A nanobody against a Rap1a immunity protein domain

How can a binder cover exposed hydrocarbon while accommodating the polar groups around it? That was the problem posed by this Rap1a immunity protein domain-containing protein from Alphaproteobacteria. Its site mixed valines and methionines with asparagines along a helix, beside loops carrying prolines and basic residues.

The target sequence: MPVSPHLPRALLFGAALIATSALPGHAQPAPPENWPAIKCERYTKAYGEALSKLGRKGLSPDFLDAHQAFLASGCSIKGEVCPRSAEELNLANVMVVMGMNQGMASTFMPFACPKR

The starting nanobody: QVQLVESGGGLVQAGGSLRLSCAASGRTFSDDPMGWFRQAPGKEREFVAAIVGSDGGTYYADSVKGRFTISRDNAKNTVYLQMNSLKPEDTAVYYCAALGVEPGSGSGYVFLDYWGQGTQVTVSS

Modelled complex:
Amino acid sequence: MPVSPHLPRALLFGAALIATSALPGHAQPAPPENWPAIKCERYTKAYGEALSKLGRKGLSPDFLDAHQAFLASGCSIKGEVCPRSAEELNLANVMVVMGMNQGMASTFMPFACPKR
Amino acid sequence: QVQLVESGGGLVQAGGSLRLSCAASGRTFSDDPMGWFRQAPGKEREFVAAIVGSDGGTYYADSVKGRFTISRDNAKNTVYLQMNSLKPEDTAVYYCAALGVEPGSGSGYVFLDYWGQGTQVTVSS
């Protein structure tokens, strides 16, 4: 009996082809060409989910307005969303985690406070 | 000096369980986000799980939801990853990380970006 009862075994035996194609080792896929826009779309969805789970208690109008401006800019205006309350800081940290879960670097995040 | 030290990795058969620990020293992380990432050979490091503050909750990659549980023991400054129903695809080096945003001194914010050295998890079929 053949050894292809499972499945994706078919593909595997592309595995035998592997020996012929084993020239390069560990190539990683490139990011999509429109990656900045995809990141912003994923971030925006994650933000909506975070607000739904955490609620708006303790989120100041200034924080919410600044975050909305970041989103409206296509996630391009950074460094102007300043978390000050415990709830704002918690939301910022949730967004860092959710963004990294979606493949974003920490430098994508908009959180910073103005210098005195 | 801040250190994160992972332990609890090893070889386990598919379907088995492991519990990883991440002991932190040099600072208290009780309110900071802590998480686990993993990297298999030839792949980019990927997010696994995180725990955020006292009411920020827990977050999981889709590939581990329902099988892995992150928890924190603030008295020990330690984060855990309970891994159940392990699959060969879970084979990787697992890294603990302390991530997030903290208020800086003065006017700025600082991203926390501390990483452990990793612990190997190998799941055999």

All structures and outcomes here were computed, and none was measured in an experiment. Residues are numbered sequentially along each chain, without an antibody numbering scheme.

At the start, the binder's three variable loops, CDR1 to CDR3, and two framework phenylalanines met the target helix between Asn93 and Asn101, while CDR3 also reached the neighbouring loops. Each mutant was compared with its parent, the best design up to that point.

1. We begin with Y59R+L99D+Y109F. Binder Tyr59 lay against target Val94, Val97 and Met98, Leu99 touched Met100, and Tyr109 hydrogen-bonded to the backbone of Pro83. Once these swaps were introduced, predicted binding became far weaker. No reliable complex emerged. Two new charges facing nonpolar surface were a plausible cause, although the three effects could not be separated.

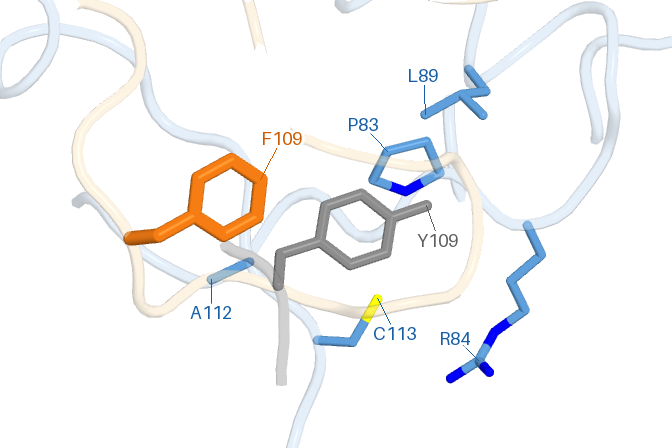
Y109F is overlaid on the parent's pose near target Pro83, Leu89 and Cys113, with the old side chain gray, the new one orange and target residues blue. The close-ups each come from a single predicted structure, whose polar contacts are dashed; the discussion ignores those that don't recur across predictions.

2. The swap L99F changed the CDR3 leucine that rested on target Met100. This mutant's predicted affinity rose, and it became the parent. Binder Phe99 kept the Met100 contact and also reached target Val96 and Val97, so the broader ring probably buried more of the helix's nonpolar face.

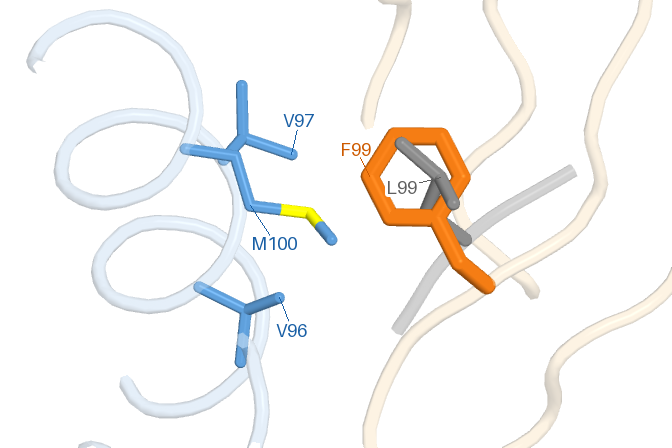
L99F is shown with target Val96, Val97 and Met100.

3. Next came S54R+V101L+Y109N. Binder Ser54 grazed target Asn90, while Val101 made a backbone hydrogen bond to Asn93 and leaned on target Phe111. Binder Tyr109 now only skimmed the target loop around Ser106. The swaps appeared to impair modelled binding. The binder shifted, Arg54 found no lasting partner, and Leu101 and Asn109 made only faint contacts. Despite gains elsewhere, binder Val52 and Tyr59 left target Val97, which may explain the decline.

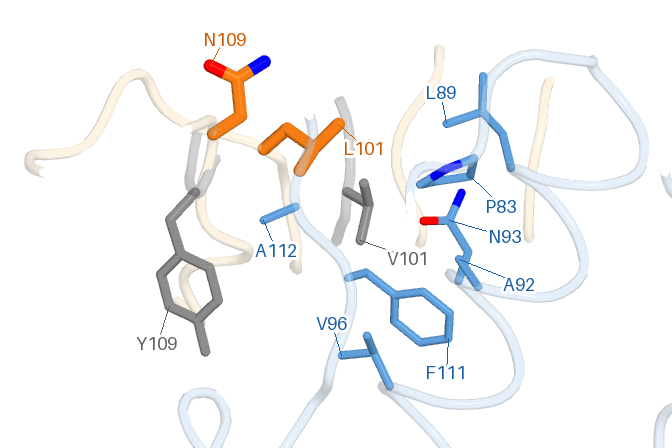
Y109N and V101L are shown with target Pro83, Leu89, Asn93 and Phe111.

4. Y109L replaced that same loosely placed CDR3 tyrosine on its own. With this swap, the binder was predicted to hold the target more tightly, and the leucine was carried forward. In a shifted pose, Leu109 nestled among target Pro83, Phe111, Ala112 and Cys113, although binder Val101 lost its contact with target Phe111. A compact, branched side chain seemed to fit this nonpolar patch better than a long phenol.

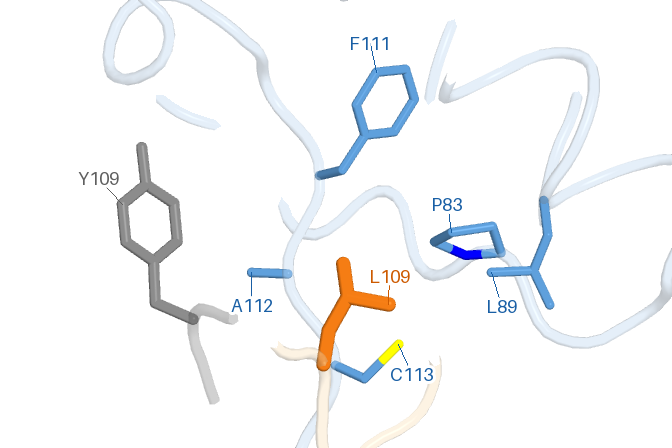
Y109L is shown near target Pro83, Phe111, Ala112 and Cys113, with the old binder overlaid on the new pose.

5. In CDR1, P33L replaced a proline that sat against target Asn93 and Val97. Once leucine was introduced, the nanobody became a far weaker binder in the prediction. It could not be placed with confidence. Perhaps leucine was too bulky so close to the helix, or the loop needed proline's rigidity.

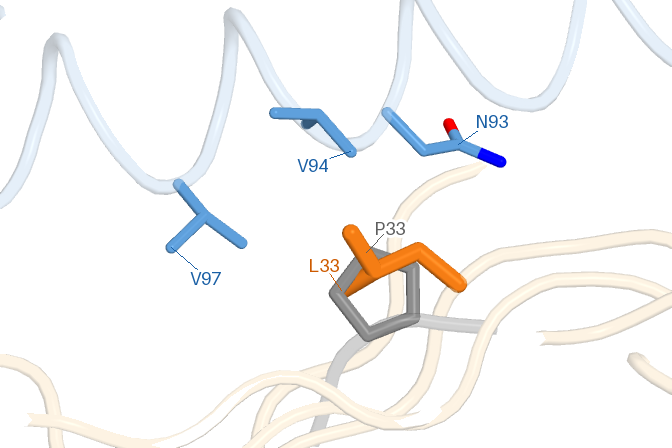
P33L is shown with target Asn93, Val94 and Val97.

6. V101Y+S107G+D113E altered three CDR3 positions. Binder Val101 had its backbone bond to target Asn93, Ser107 brushed Arg84 and the target's tail, and Asp113 had no regular partner. Computed affinity increased, making this mutant the parent. The pose adjusted, and Tyr101 kept the bond while covering target Ala92, Asn93, Val96 and Phe111. The binder's own Phe111 settled onto target Val96 and Ser106. Gly107 and Glu113 made only glancing contacts, so the new ring was the likeliest contributor, but it was never tested alone.

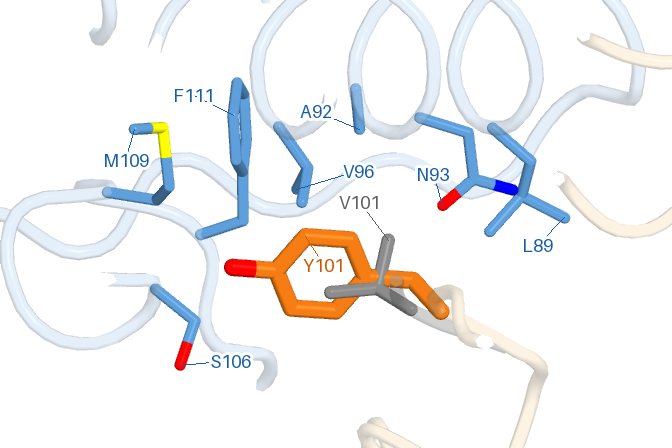
V101Y is shown with target Ala92, Asn93, Val96 and Phe111.

7. Y59K changed a CDR2 tyrosine that now hydrogen-bonded to target Lys53 and lay across Val94, Val97 and Met98. The swap appeared to impair predicted binding severely. Lys59 made no sustained contact, the binder moved, and its Tyr60 lost a backbone hydrogen bond to target Asn101. Lysine probably could not replace the ring's flat surface, and target Lys53 may have repelled it.

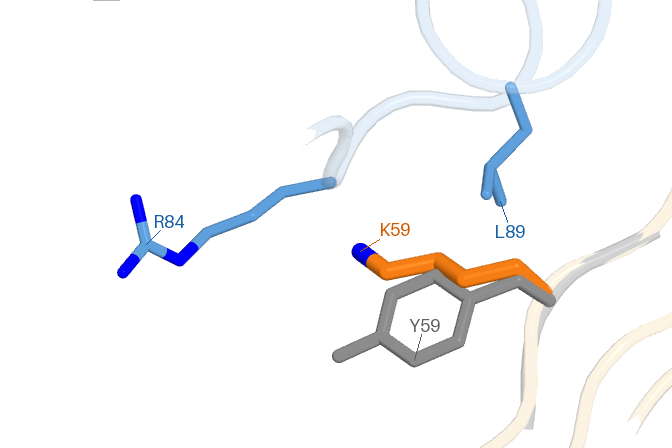
Y59K is shown with target Arg84 and Leu89, with the old binder overlaid on the new pose.

8. G100Q added a side chain to a CDR3 glycine that just reached target Asn93. With glutamine, the binder was expected to bind less tightly. Gln100 still only grazed Asn93, so the contacts did not explain the loss. The loop may have relied on backbone angles that glycine adopts easily.

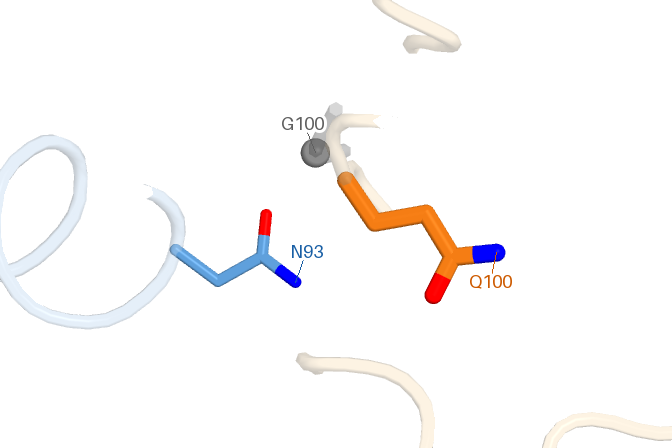
G100Q is shown with target Asn93.

9. D55K reversed the charge of a CDR2 aspartate that lightly touched target Leu54. Once it was introduced, predicted binding was about the same, and the parent was kept. Lys55 brushed target Leu54 and Asn90, suggesting an exposed rim position where water could accommodate either charge.

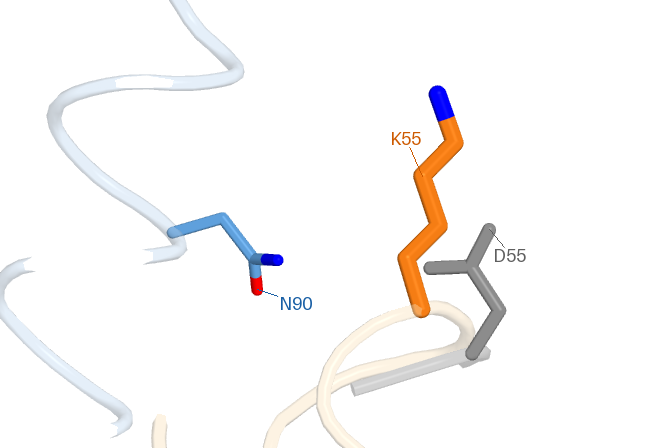
D55K is shown with target Asn90.

10. F99N exchanged the binder ring spanning target Val96, Val97 and Met100 for a small amide. The mutant's computed affinity fell far below the parent's. No trustworthy pose was found, but asparagine presumably covered less of the nonpolar patch and was costly to strip of water.

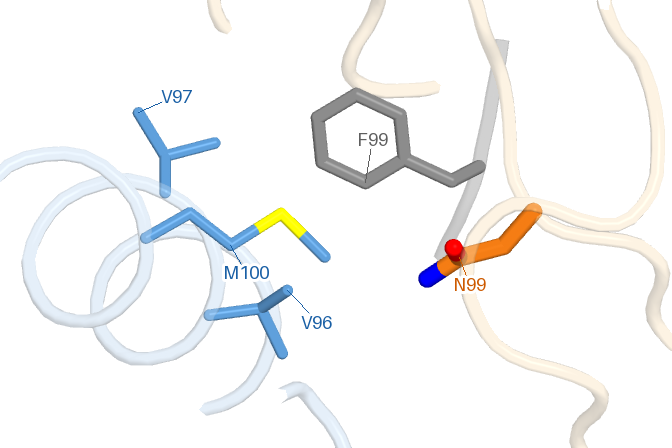
F99N is overlaid on the parent's pose beside target Val96, Val97 and Met100.

11. G57L+T58N+F99S changed that ring again, along with two CDR2 residues that skimmed target Lys53. Together, the swaps appeared to weaken modelled binding greatly. Leu57 and Asn58 held no steady contacts, and Ser99 scarcely reached target Val96 and Met100. The pose moved, costing binder Phe47, Tyr59 and Tyr60 contacts along the helix. Loss of the ring was a likely factor, though the other swaps could have contributed.

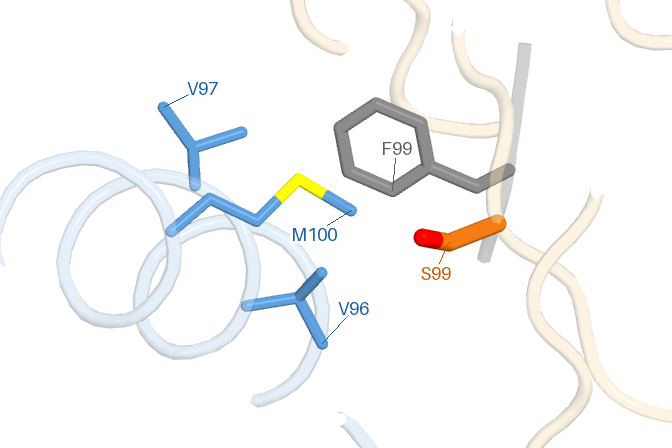
F99S is shown with target Val96, Val97 and Met100.

12. F99Q+G100P+G108R replaced the same phenylalanine and two binder glycines, Gly100 beside target Asn93 and Gly108 at the edge of target Cys113, Pro114 and Lys115. With these swaps, the binder was predicted to bind far less tightly. There was no dependable complex to inspect. A polar residue at 99, a stiffened loop and a positive charge near the target's basic tail were all possible causes.

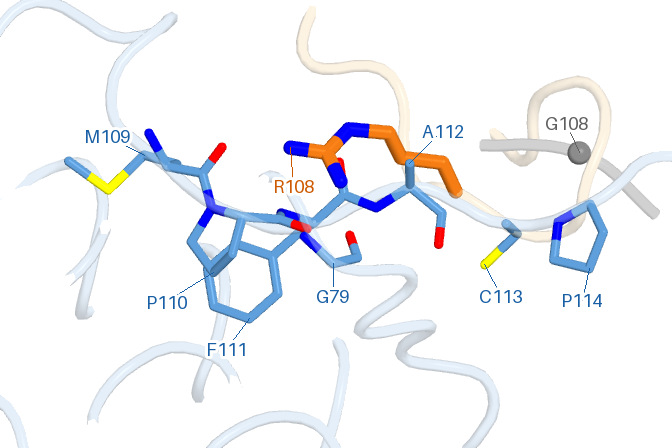
G108R is overlaid on the parent's pose near target Phe111, Ala112, Cys113 and Pro114.

13. G100R returned to the binder glycine bordering target Asn93. Once arginine was introduced, computed binding became weaker. Arg100 made only the same faint contact, while binder Phe99 lost target Val96 and Val97, and Tyr59 lost Val94. As with glutamine, a side chain here seemed to offer nothing, and it may have distorted the loop.

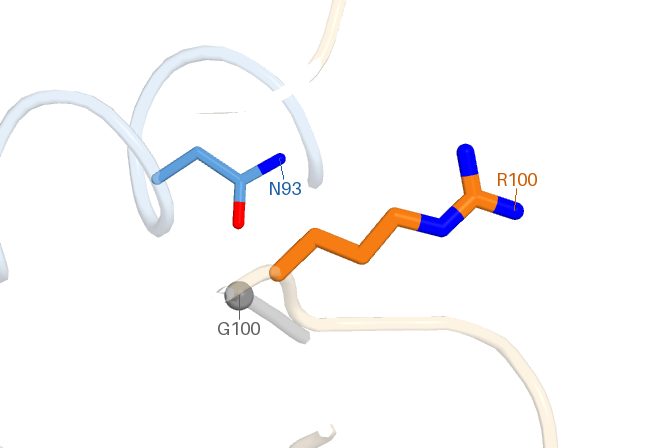
G100R is shown with target Asn93.

14. Now consider V52I+L109G+F111K. Binder Val52 sat on target Asn93, Val94 and Val97, Leu109 occupied the patch by Pro83, and binder Phe111 met Val96 and Ser106. Predicted affinity dropped far below the parent's. Ile52 kept valine's contacts, Gly109 traded side-chain packing for a backbone hydrogen bond to target Pro83, and Lys111 only grazed Ser106. Among other changes, binder Tyr101 gained a hydrogen bond and Gly106 lost one. The new bonds probably could not offset the removal of two hydrophobic side chains.

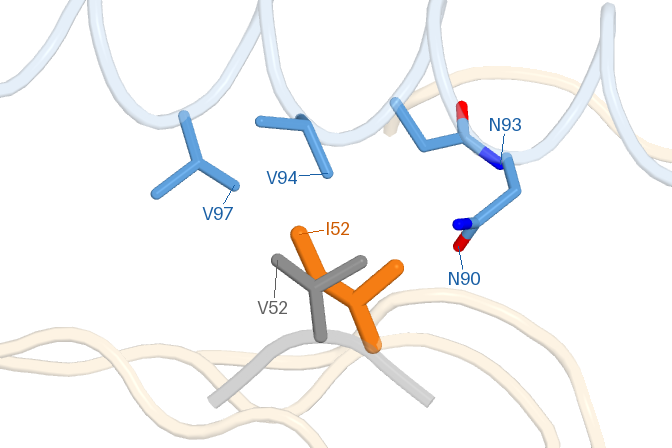
V52I is shown with target Asn90, Asn93, Val94 and Val97.

15. L109M altered the binder leucine lodged among target Pro83, Phe111, Ala112 and Cys113. In the prediction, this swap appeared to impair binding. Methionine touched the same residues, so the contacts gave no explanation. Its more flexible, unbranched chain may have cost more to hold in place.

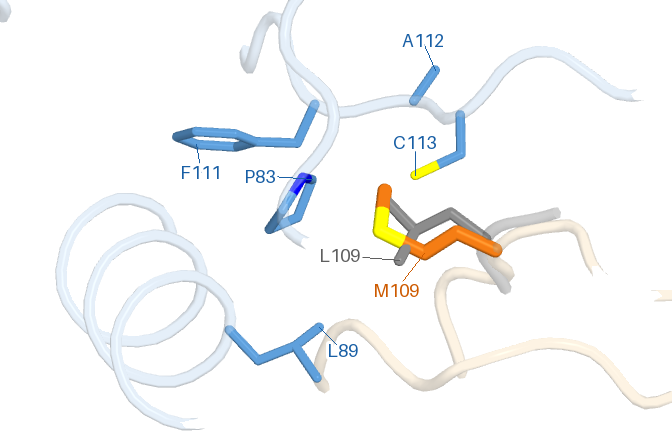
L109M is shown with target Pro83, Phe111, Ala112 and Cys113.

16. Y101L+G108K+L109F changed that leucine, the glycine beside the target's tail, and the binder tyrosine bridging the helix and target Phe111. With these swaps, the binder was expected to hold on far less tightly. In a shifted pose, Leu101 merely brushed target Pro83 and Leu89, Phe109 grazed Cys113, and Lys108 had no stable partner. Binder Gly106 also lost its backbone bond to target Arg116. The result suggested that shape mattered as well as hydrophobicity, although the added charge could share the blame.

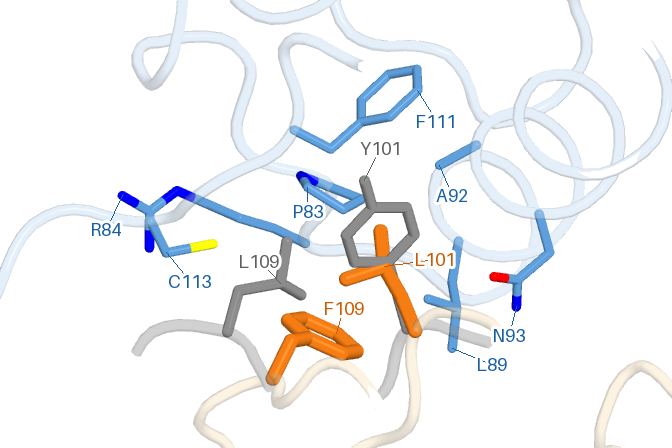
L109F and Y101L are shown with target Pro83, Leu89, Asn93, Phe111 and Cys113.

17. V52K replaced the CDR2 valine seated on target Asn93, Val94 and Val97. Once lysine was introduced, modelled binding became far weaker. No convincing pose remained, probably because a long, charged side chain could neither fit nor stay hydrated against the target's valines.

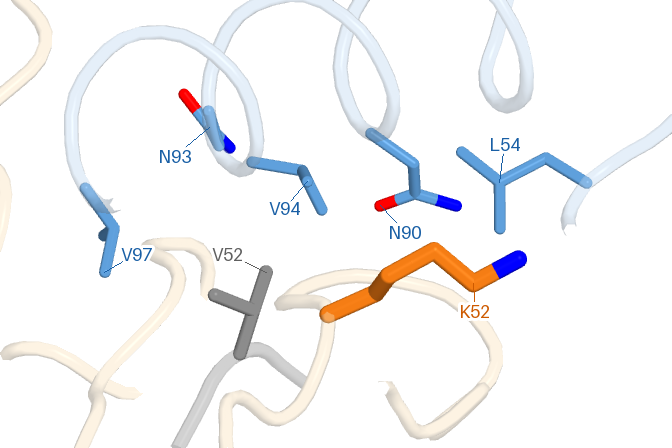
V52K is shown with target Asn93, Val94 and Val97.

18. G57F+Y101A+G106L spanned two loops. Binder Gly57 skimmed target Lys53, Tyr101 covered target Ala92, Asn93, Val96 and Phe111, and Gly106 bonded backbone to backbone with Arg116. The mutant's predicted affinity was far lower, and the parent stayed. The complex was too uncertain to read. Removing the ring and restricting two flexible positions could each have played a part.

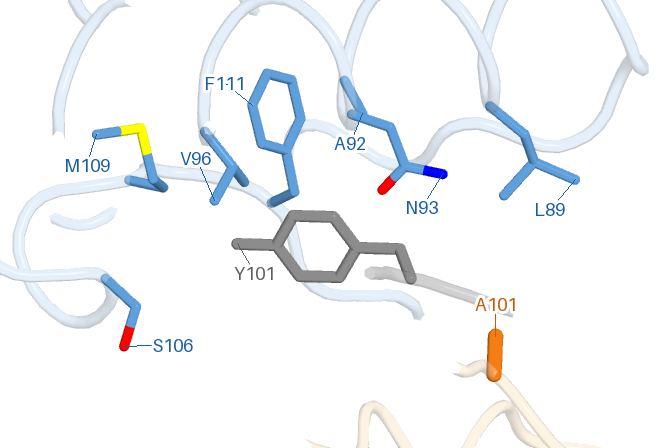
Y101A is overlaid on the parent's pose near target Ala92, Asn93, Val96 and Phe111.

The best design overall was mutant 6, which carried L99F+V101Y+S107G+Y109L+D113E, all in CDR3. It was predicted to bind far better than the starting nanobody, with a confidently modelled interface.

Its sequence: QVQLVESGGGLVQAGGSLRLSCAASGRTFSDDPMGWFRQAPGKEREFVAAIVGSDGGTYYADSVKGRFTISRDNAKNTVYLQMNSLKPEDTAVYYCAAFGYEPGSGGGLVFLEYWGQGTQVTVSS

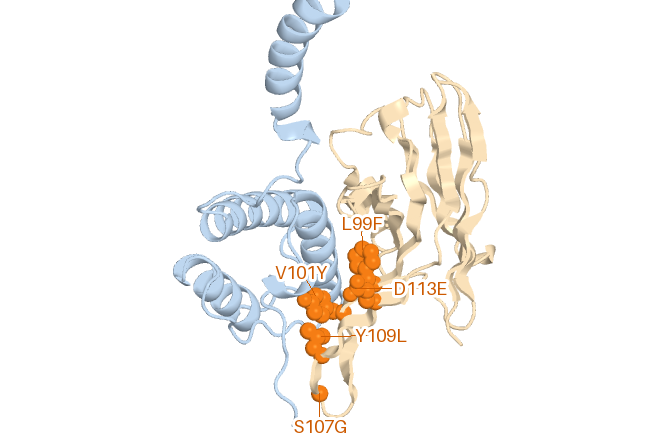
The final complex is shown with the target pale blue, the binder pale orange and the side chains changed from the start as orange spheres.

So what did this target want? The predictions favored broad nonpolar cover of its helix, centred on Val97. On the binder, that meant aromatic rings at Phe99 and Tyr59 and compact residues at Pro33 and Val52, supported by framework Phe37 and Phe47. They also favored branched Leu109 against the target loops around Pro83 and Cys113, over either tyrosine or methionine. Binder Tyr101 and Phe111 added aromatic cover around target Val96, though the evidence for both came from combined swaps.

Hydrogen bonds accompanied this packing, from binder Tyr59 to target Lys53 and from the backbones of binder Tyr60, Tyr101 and Gly106 to target Asn101, Asn93 and Arg116, respectively. The predictions argued against lysine at binder positions 52 and 59, polar residues at 99, leucine at 33 and replacing Gly100. Either charge was tolerated at binder position 55, on the rim, while the centre favored uncharged side chains of closely matched shape.